A nanobody against an ABM domain-containing protein from Hyphomicrobiales

The nanobody covers a mostly helical surface of this ABM domain-containing protein. Two helical stretches and an adjoining loop present alanines, glycines and larger hydrophobic side chains, interspersed with polar and charged groups. All structures and binding effects described here are calculated, not measured.

Target sequence: MITLTATIRCKPGAEDVVRAALVEVGDFAAKNEPRTLSFFVTAGDTPGVFVTHERFADRAAMEAHNAGAGSKGFFAATEGLLAGVDVVTGSEIFPPT

Starting nanobody: QVQLVETGGGLVQAGGSLRLSCAASGNDFSIYNAGWYRQAPGKQRELVAAIVLSGAAGYADSVQGRFTISRDNAKNAVYLQMNSLTPEDTAVYFCNAFFMSRANPFKADTYWGQGTQVTVSS

Predicted complex (target, then binder):
């Protein structure tokens, strides 16, 4: 299992569109990406900060998601609206696989 | 092939309004997400407004409260209502859309319109 955590920071006034774009990525993945095992998004305690929690069957599945139409649509929709994106990837160590 | 056609530009006095339209040609692709951008002479193209499939919208600070982006999915079109225009709004306005194939959502790409001139006189 491969995990990806992204911290997404909006520019002022972009929170609603970025929130909706993240929901749309999740909906796309649920319908079209059977190897994206979960796509979980939280609104951070700081306004304009969102955090994704993503699980993939393997690294190839993560790469396919990152290059896929859902992810491309997100970045196209939010071009110029983000203050930053930080990504950390890793392998699951708990629970045991 | 997808083409975006912008209409509604022109000359208007300061304080006036314009409504821009951006419509996709053809029936094979639908607009998933879209935005309006503008470019004044000698300046970089800048975001004006963005809208996602659900209708949620975001705006640049310079136009917040004056401009409204909207969409009509049945017409495959996006609109920009521009109110309280100032000479600083003078630019070529471009629509940009991320399209998905109606038959295959993995066939998707971004397209730009050719632009429409907006000129605001003092």
């Amino acid at each position: 299992m491969i995990t990806l955590t992204a911290t997404i920071r909006c520019k002022p006034g972009a929170e609603d569109v970025v929130r909706a774009a993240l929901v749309e990525v999740g909906d796309f993945a649920a319908k079209n990406e059977p190897r994206t095992l979960s796509f979980f998004v939280t609104a951070g305690d700081t306004p304009g900060v969102f955090v994704t929690h993503e699980r993939f069957a393997d690294r190839a599945a993560m790469e396919a998601h990152n290059a896929g139409a859902g992810s491309k649509g997100f970045f196209a929709a939010t071009e110029g609206l983000l203050a930053g994106v930080d990504v950390v990837t890793g392998s699951e160590i708990f629970p045991p696989t | 092939q997808v083409q975006l056609v912008e209409t509604g530009g022109g000359l208007v006095q300061a304080g006036g309004s314009l409504r821009l339209s951006c419509a996709a040609s053809g029936n094979d692709f639908s607009i998933y997400n879209a935005g309006w951008y503008r470019q004044a002479p000698g300046k970089q193209r800048e975001l004006v407004a963005a809208i996602v499939l659900s209708g949620a919208a975001g705006y640049a600070d310079s136009v917040q409260g004056r401009f409204t982006i909207s969409r009509d999915n049945a017409k495959n079109a996006v609109y920009l209502q521009m109110n309280s225009l100032t000479p600083e709004d003078t630019a070529v306005y471009f629509c940009n859309a991320f399209f998905m194939s109606r038959a295959n959502p993995f066939k998707a790409d971004t397209y730009w319109g050719q632009g429409t001139q907006v000129t605001v006189s003092s």

Residues are numbered sequentially along each chain, not by an antibody scheme. At the outset, the binder's CDR2 lies against target Val17, Ala21 and Glu24, while CDR3 covers target Phe28, Asn32 and the helix from Ala69 to Ala76. CDR1 meets target Gly73 and Ala77, and framework Leu47 rests on target Gly80 and Leu81. Each candidate edits the running best, initially the starting nanobody, and is compared with it.

1. The edit p.Phe106Leu leaves predicted affinity essentially unchanged. In CDR3, the phenylalanine touches target Phe28 and Asn32, whereas leucine reaches only Phe28. The aromatic ring and its contact with Asn32 therefore seem dispensable. The running best stays as it is.

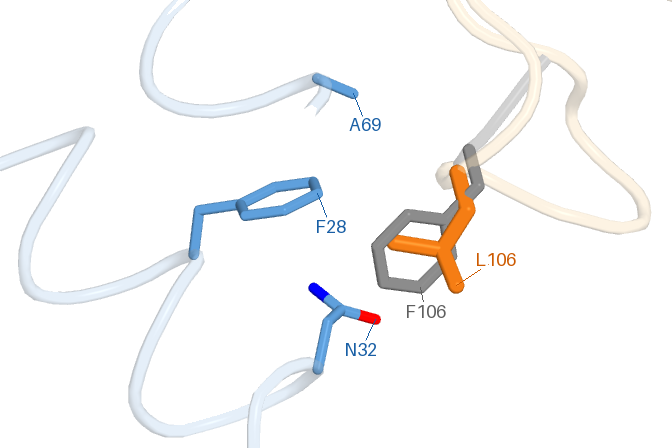
The p.Phe106Leu edit near target Phe28, Asn32 and Ala69, with the old side chain gray, the new one orange and target residues blue. These views use one predicted model apiece and draw its polar contacts as dashes; the text follows the consensus of the predictions, so the two can differ.

2. The combination p.Leu53Pro + p.Ser54Ile + p.Ala56Thr is predicted to destabilize the complex severely, leaving no reliable binding arrangement. Binder Leu53 and Ser54 normally hydrogen-bond through their backbone to target Glu24, and Ala56 grazes target Asp16, Val17 and Ala20. Proline lacks an amide hydrogen and may disrupt this CDR2 anchor, although the edits cannot be separated.

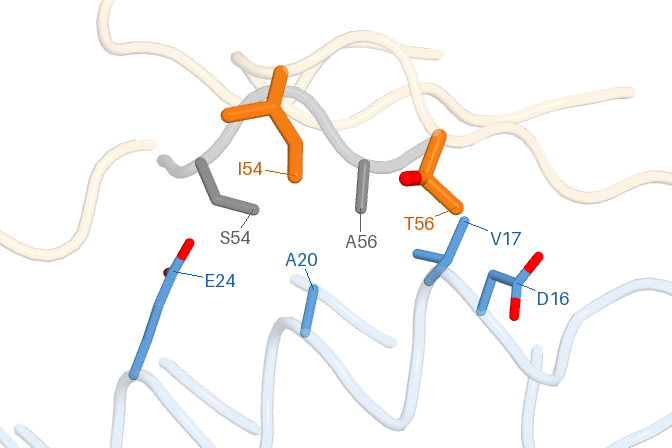
The p.Ala56Thr and p.Ser54Ile edits beside target Asp16, Val17, Ala20 and Glu24.

3. With p.Tyr32Asn, predicted affinity is far lower, and the binder cannot be placed with confidence. This CDR1 tyrosine only brushes target Glu24 and Phe28, so its contacts do not explain the loss. It may help shape the binding loops.

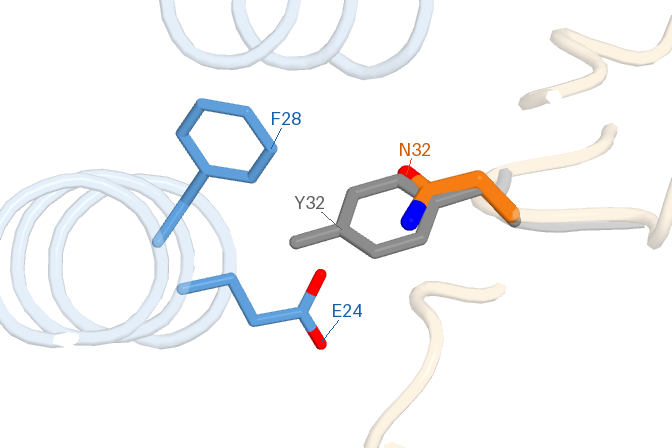
The p.Tyr32Asn edit near target Glu24 and Phe28.

4. The candidate p.Tyr32Asp + p.Asn33Gly + p.Phe98Tyr underperforms heavily in silico, and its docking is uncertain. Binder Asn33 ordinarily hydrogen-bonds to the backbone of target Gly73 and touches Ala77, while binder Phe98 covers target Lys72, Gly73 and Ala76. Given candidate 3, losing the binder's Tyr32 could suffice, so little is learned about the other edits.

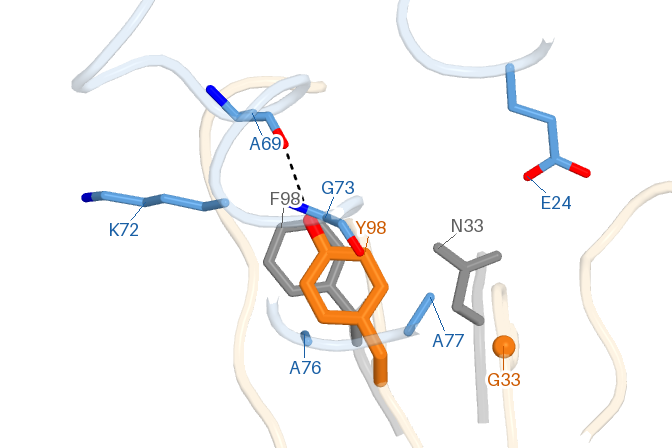
The p.Phe98Tyr and p.Asn33Gly edits among target Glu24, Ala69, Lys72, Gly73, Ala76 and Ala77.

5. On its own, p.Val52Leu is computed to be highly unfavorable. The CDR2 valine nestles against target Val17, Ala21 and Glu24, but with leucine no dependable complex emerges. Both side chains are hydrophobic, which suggests that this site has little room for a larger one.

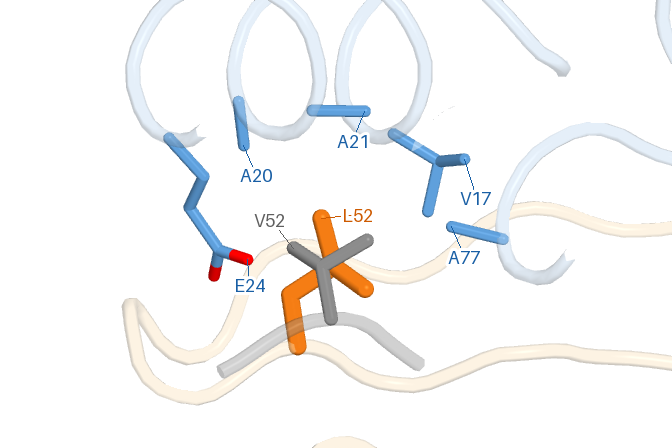
The p.Val52Leu edit facing target Val17, Ala20, Ala21, Glu24 and Ala77.

6. Together, p.Ser30Arg + p.Phe98Tyr + p.Phe106Leu are expected to enhance affinity, and all are carried forward. In CDR3, Tyr98 retains the packing against target Lys72, Gly73 and Ala76, extends it to Ala69, and hydrogen-bonds to the Ala69 backbone, presumably through its added hydroxyl. Binder position 30 has no persistent contact before or after, and Leu106, neutral in candidate 1, still meets target Phe28. The tyrosine is thus the likeliest contributor, though it is not tested alone.

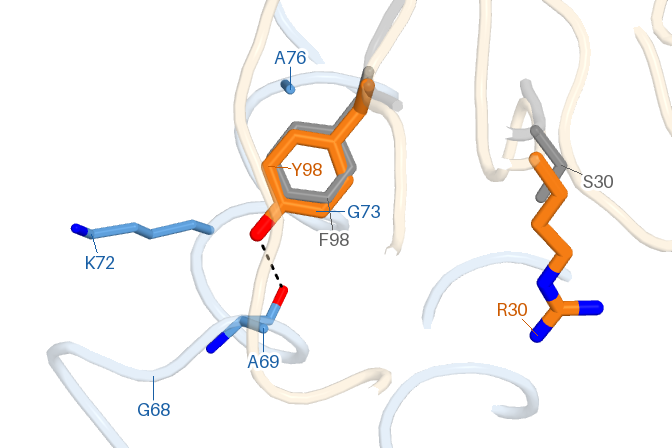
The p.Phe98Tyr and p.Ser30Arg edits, with target Gly68, Ala69, Lys72, Gly73 and Ala76.

7. For p.Gly58Ala + p.Tyr98Arg + p.Leu106Arg, predicted affinity is much lower, with no settled orientation on the target. Binder Gly58 only skims target Val17, but the arginines replace side chains that cover the helix around target Gly73 and the ring of target Phe28. Positive charge may be poorly accommodated on these largely nonpolar patches, particularly beside target Lys72.

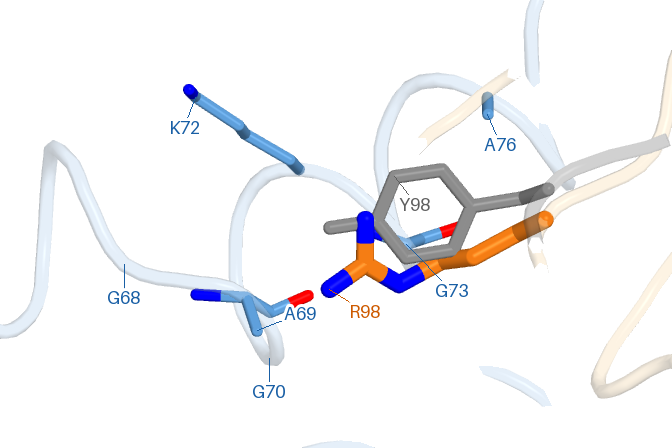
The p.Tyr98Arg edit beside target Ala69, Lys72, Gly73 and Ala76.

8. The set p.Val52Ile + p.Leu53Ala + p.Pro105Leu is predicted to destabilize the complex greatly, and its contacts cannot be trusted. Beforehand, binder Val52 touches target Ala21 and Glu24, Leu53 bonds through its backbone to Glu24, and Pro105 lightly meets target Phe28, Asn32 and Ala69. Crowding at position 52 would echo candidate 5, but altered loop shapes could also contribute.

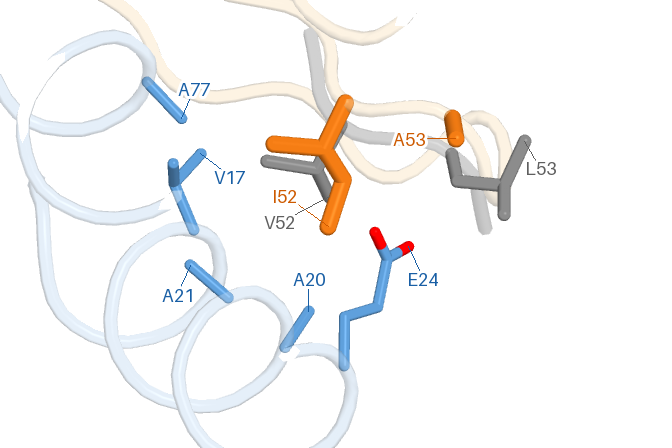
The p.Val52Ile and p.Leu53Ala edits near target Val17, Ala20, Ala21 and Glu24.

9. The single edit p.Met100Ile is expected to reduce affinity. The CDR3 methionine spans target Phe28 and Ala69, whereas isoleucine keeps only Phe28. A long, flexible, nonpolar chain appears better suited to bridging the two helices than a shorter, branched one, and methionine stays.

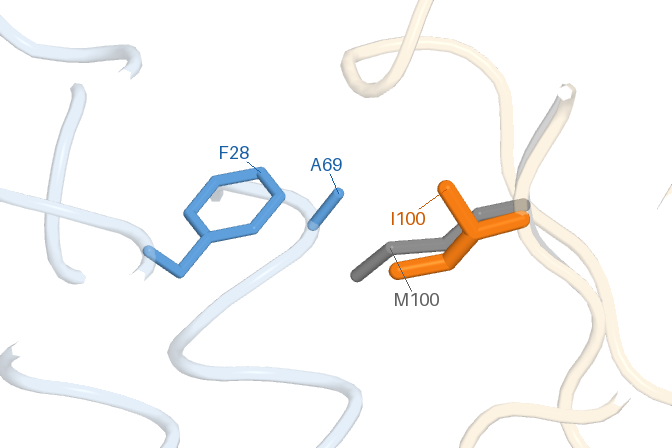
The p.Met100Ile edit with target Phe28 and Ala69.

10. The edit p.Asn33Ala is predicted to stabilize the complex and joins the running best. Alanine gives up the hydrogen bond to the backbone of target Gly73 but still touches Ala77, and the binder's Tyr32 now packs against Gly73. A small nonpolar group may let CDR1 settle more closely on the helix, outweighing the lost bond.

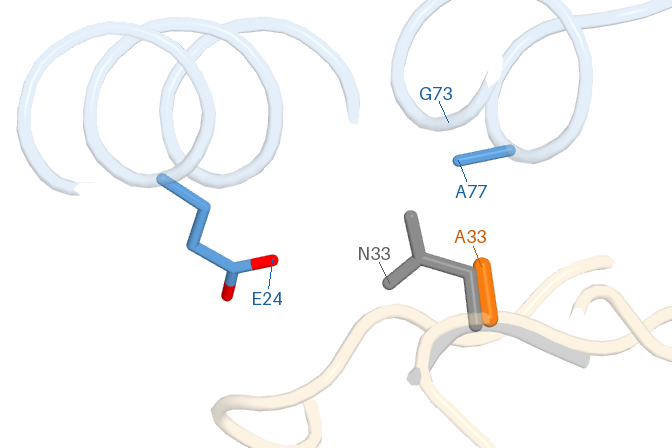
The p.Asn33Ala edit near target Glu24, Gly73 and Ala77.

11. The candidate p.Asp28Thr + p.Ala56Phe + p.Lys107Ile outperforms the running best in silico and replaces it. Where Ala56 in CDR2 only grazes target Asp16, Val17 and Ala20, phenylalanine lies firmly against them. Binder positions 28 and 107 have no lasting target contact in either form. Elsewhere, binder Pro105 gains packing on target Phe28, and binder Tyr32 loses a hydrogen bond to the backbone of target Glu24. The ring's broader coverage plausibly explains the gain, but no candidate isolates it.

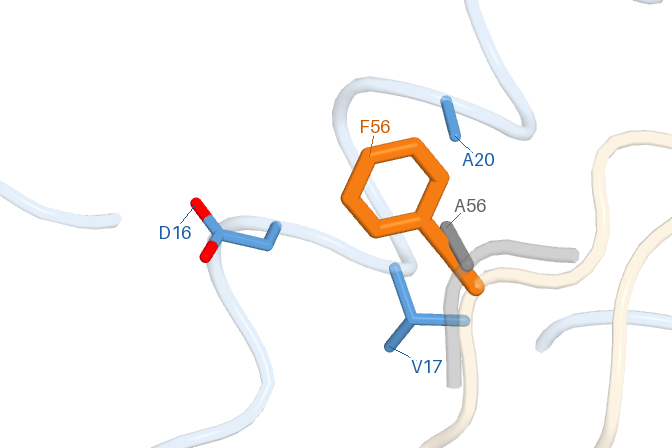
The p.Ala56Phe edit against target Asp16, Val17 and Ala20.

12. The edits p.Ala33Leu + p.Val52Tyr + p.Phe56Lys are computed to be strongly unfavorable, and the binder's placement becomes doubtful. They enlarge the small side chains facing target Ala77 and target Val17 and Glu24, and exchange the ring over target Asp16, Val17 and Ala20 for a charged chain. Both crowding and lost packing are possible causes.

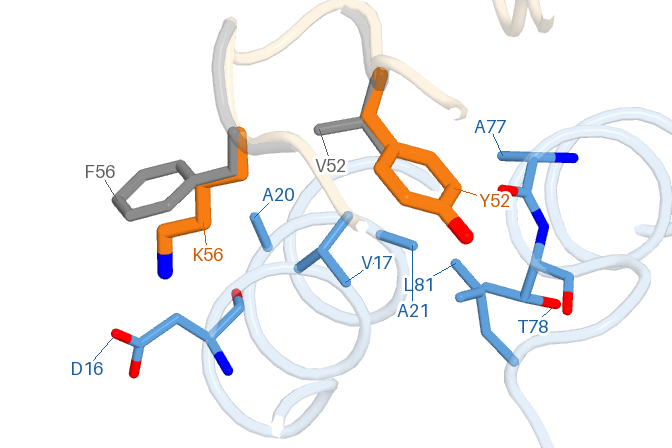
The p.Val52Tyr and p.Phe56Lys edits, laid onto the earlier design's pose, near target Asp16, Val17, Ala20, Ala21 and Ala77.

13. With p.Tyr32Phe + p.Met100Lys + p.Leu106Glu, predicted affinity is drastically lower and no convincing complex forms. The binder's Tyr32, which rests on target Gly73, loses its hydroxyl. Charges also replace Met100, which spans target Phe28 and Ala69, and Leu106, which adjoins Phe28. Burying them is probably costly, although the missing hydroxyl may matter too.

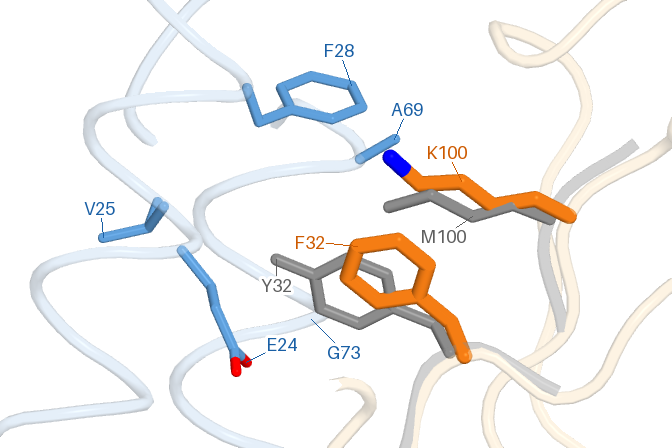
The p.Tyr32Phe and p.Met100Lys edits, laid onto the earlier design's pose, near target Glu24, Phe28, Ala69 and Gly73.

14. By itself, p.Ala50Glu is expected to reduce affinity sharply, leaving the binding mode unresolved. This CDR2 alanine makes only glancing contact with target Ala77 and Leu81. Glutamate would bring bulk and charge to those nonpolar neighbors, so light contact need not mean spare room.

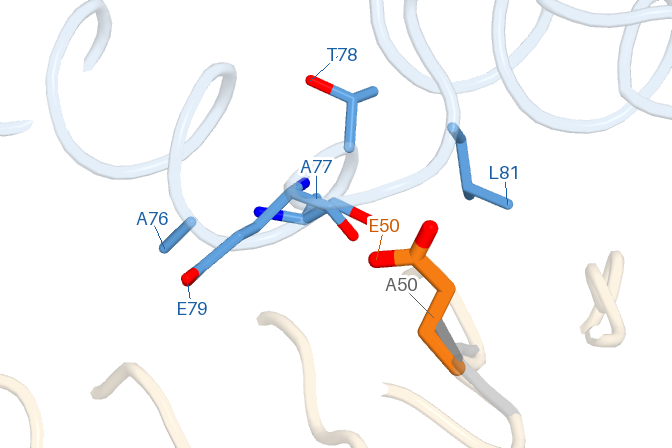
The p.Ala50Glu edit, laid onto the earlier design's pose, beside target Ala77, Glu79 and Leu81.

15. The combination p.Ala33Arg + p.Val52Ile + p.Tyr98Thr underperforms by a wide margin in silico, without a credible docked structure. Larger residues replace binder Ala33, against target Ala77, and binder Val52, against target Val17 and Glu24. Threonine is probably too short to reproduce tyrosine's helix coverage or its bond to target Ala69. Any of these could be responsible.

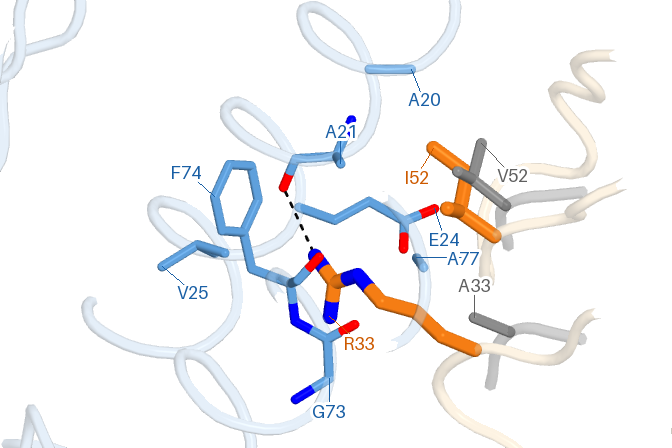
The p.Val52Ile and p.Ala33Arg edits among target Ala21, Glu24, Gly73 and Ala77.

16. The edits p.Ser54Tyr + p.Ala57Val + p.Pro105Asp are predicted to destabilize the complex profoundly, and the interface is no longer well defined. Binder Ser54 engages target Glu24 through both backbone and side chain, a geometry tyrosine is unlikely to match. Valine adds bulk where Ala57 skims target Val17, and aspartate puts charge where Pro105 meets target Phe28. Their separate effects are unknown.

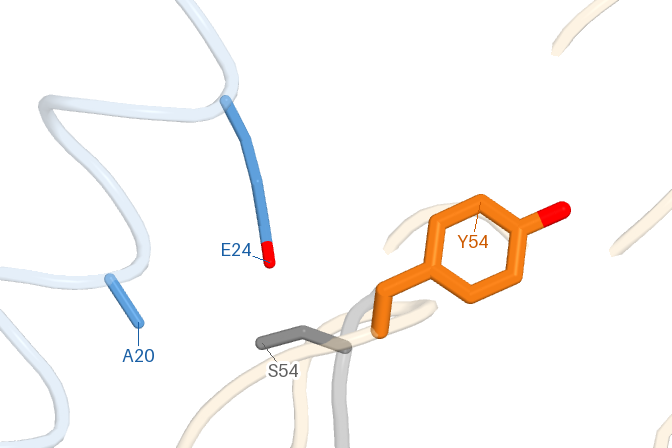
The p.Ser54Tyr edit, laid onto the earlier design's pose, near target Ala20 and Glu24.

17. Changing the CDR3 tyrosine by p.Tyr98His is computed to be unfavorable. Histidine hydrogen-bonds to the backbone of target Ala69 and Gly73 and still covers Lys72, Gly73 and Ala76, but loses the packing against Ala69. Binder Tyr32 regains its bond to the backbone of target Glu24, while binder Val52 and Ala108 pick up target Ala21 and Ala69, respectively. These added contacts do not explain the decline; perhaps the smaller, more polar ring suits the helix less well.

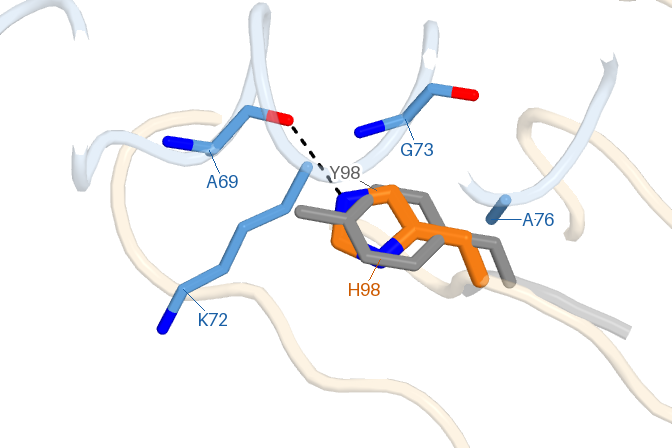
The p.Tyr98His edit against target Ala69, Lys72, Gly73 and Ala76.

The best design overall is candidate 11, which carries p.Asp28Thr + p.Ser30Arg + p.Asn33Ala + p.Ala56Phe + p.Phe98Tyr + p.Phe106Leu + p.Lys107Ile. Its predicted affinity is far higher than that of the starting nanobody, and its interface is modelled with confidence.

Final nanobody: QVQLVETGGGLVQAGGSLRLSCAASGNTFRIYAAGWYRQAPGKQRELVAAIVLSGFAGYADSVQGRFTISRDNAKNAVYLQMNSLTPEDTAVYFCNAYFMSRANPLIADTYWGQGTQVTVSS

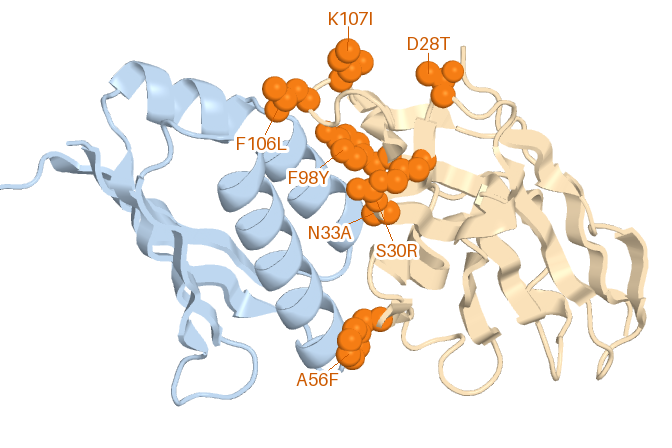
The whole final complex, with the target pale blue, the binder pale orange and side chains that differ from the start as orange spheres.

For this target, the predictions favor close nonpolar packing anchored by well-placed hydrogen bonds. The helix around target Gly73 suits tyrosine at binder position 98, bonded to the Ala69 backbone, alongside the binder's Tyr32 and a small Ala33. Target Phe28 takes a hydrophobic cover from binder Met100, Pro105 and either leucine or phenylalanine at 106. In CDR2, the favored arrangement keeps a compact Val52, the hydrogen bonds from Leu53 and Ser54 to target Glu24, and a phenylalanine at 56 over target Val17 and Ala20. Framework Leu47, never varied, covers target Gly80 and Leu81.

The predictions argue against enlarging binder Val52, putting glutamate at 50, or trading Tyr32 for asparagine, Met100 for isoleucine or Tyr98 for histidine. Less directly, since the evidence comes from combined edits, they discourage charges against target Phe28 and bulk at binder position 33. An extra hydrogen bond appears worthwhile only when the residue that makes it also fits the surface.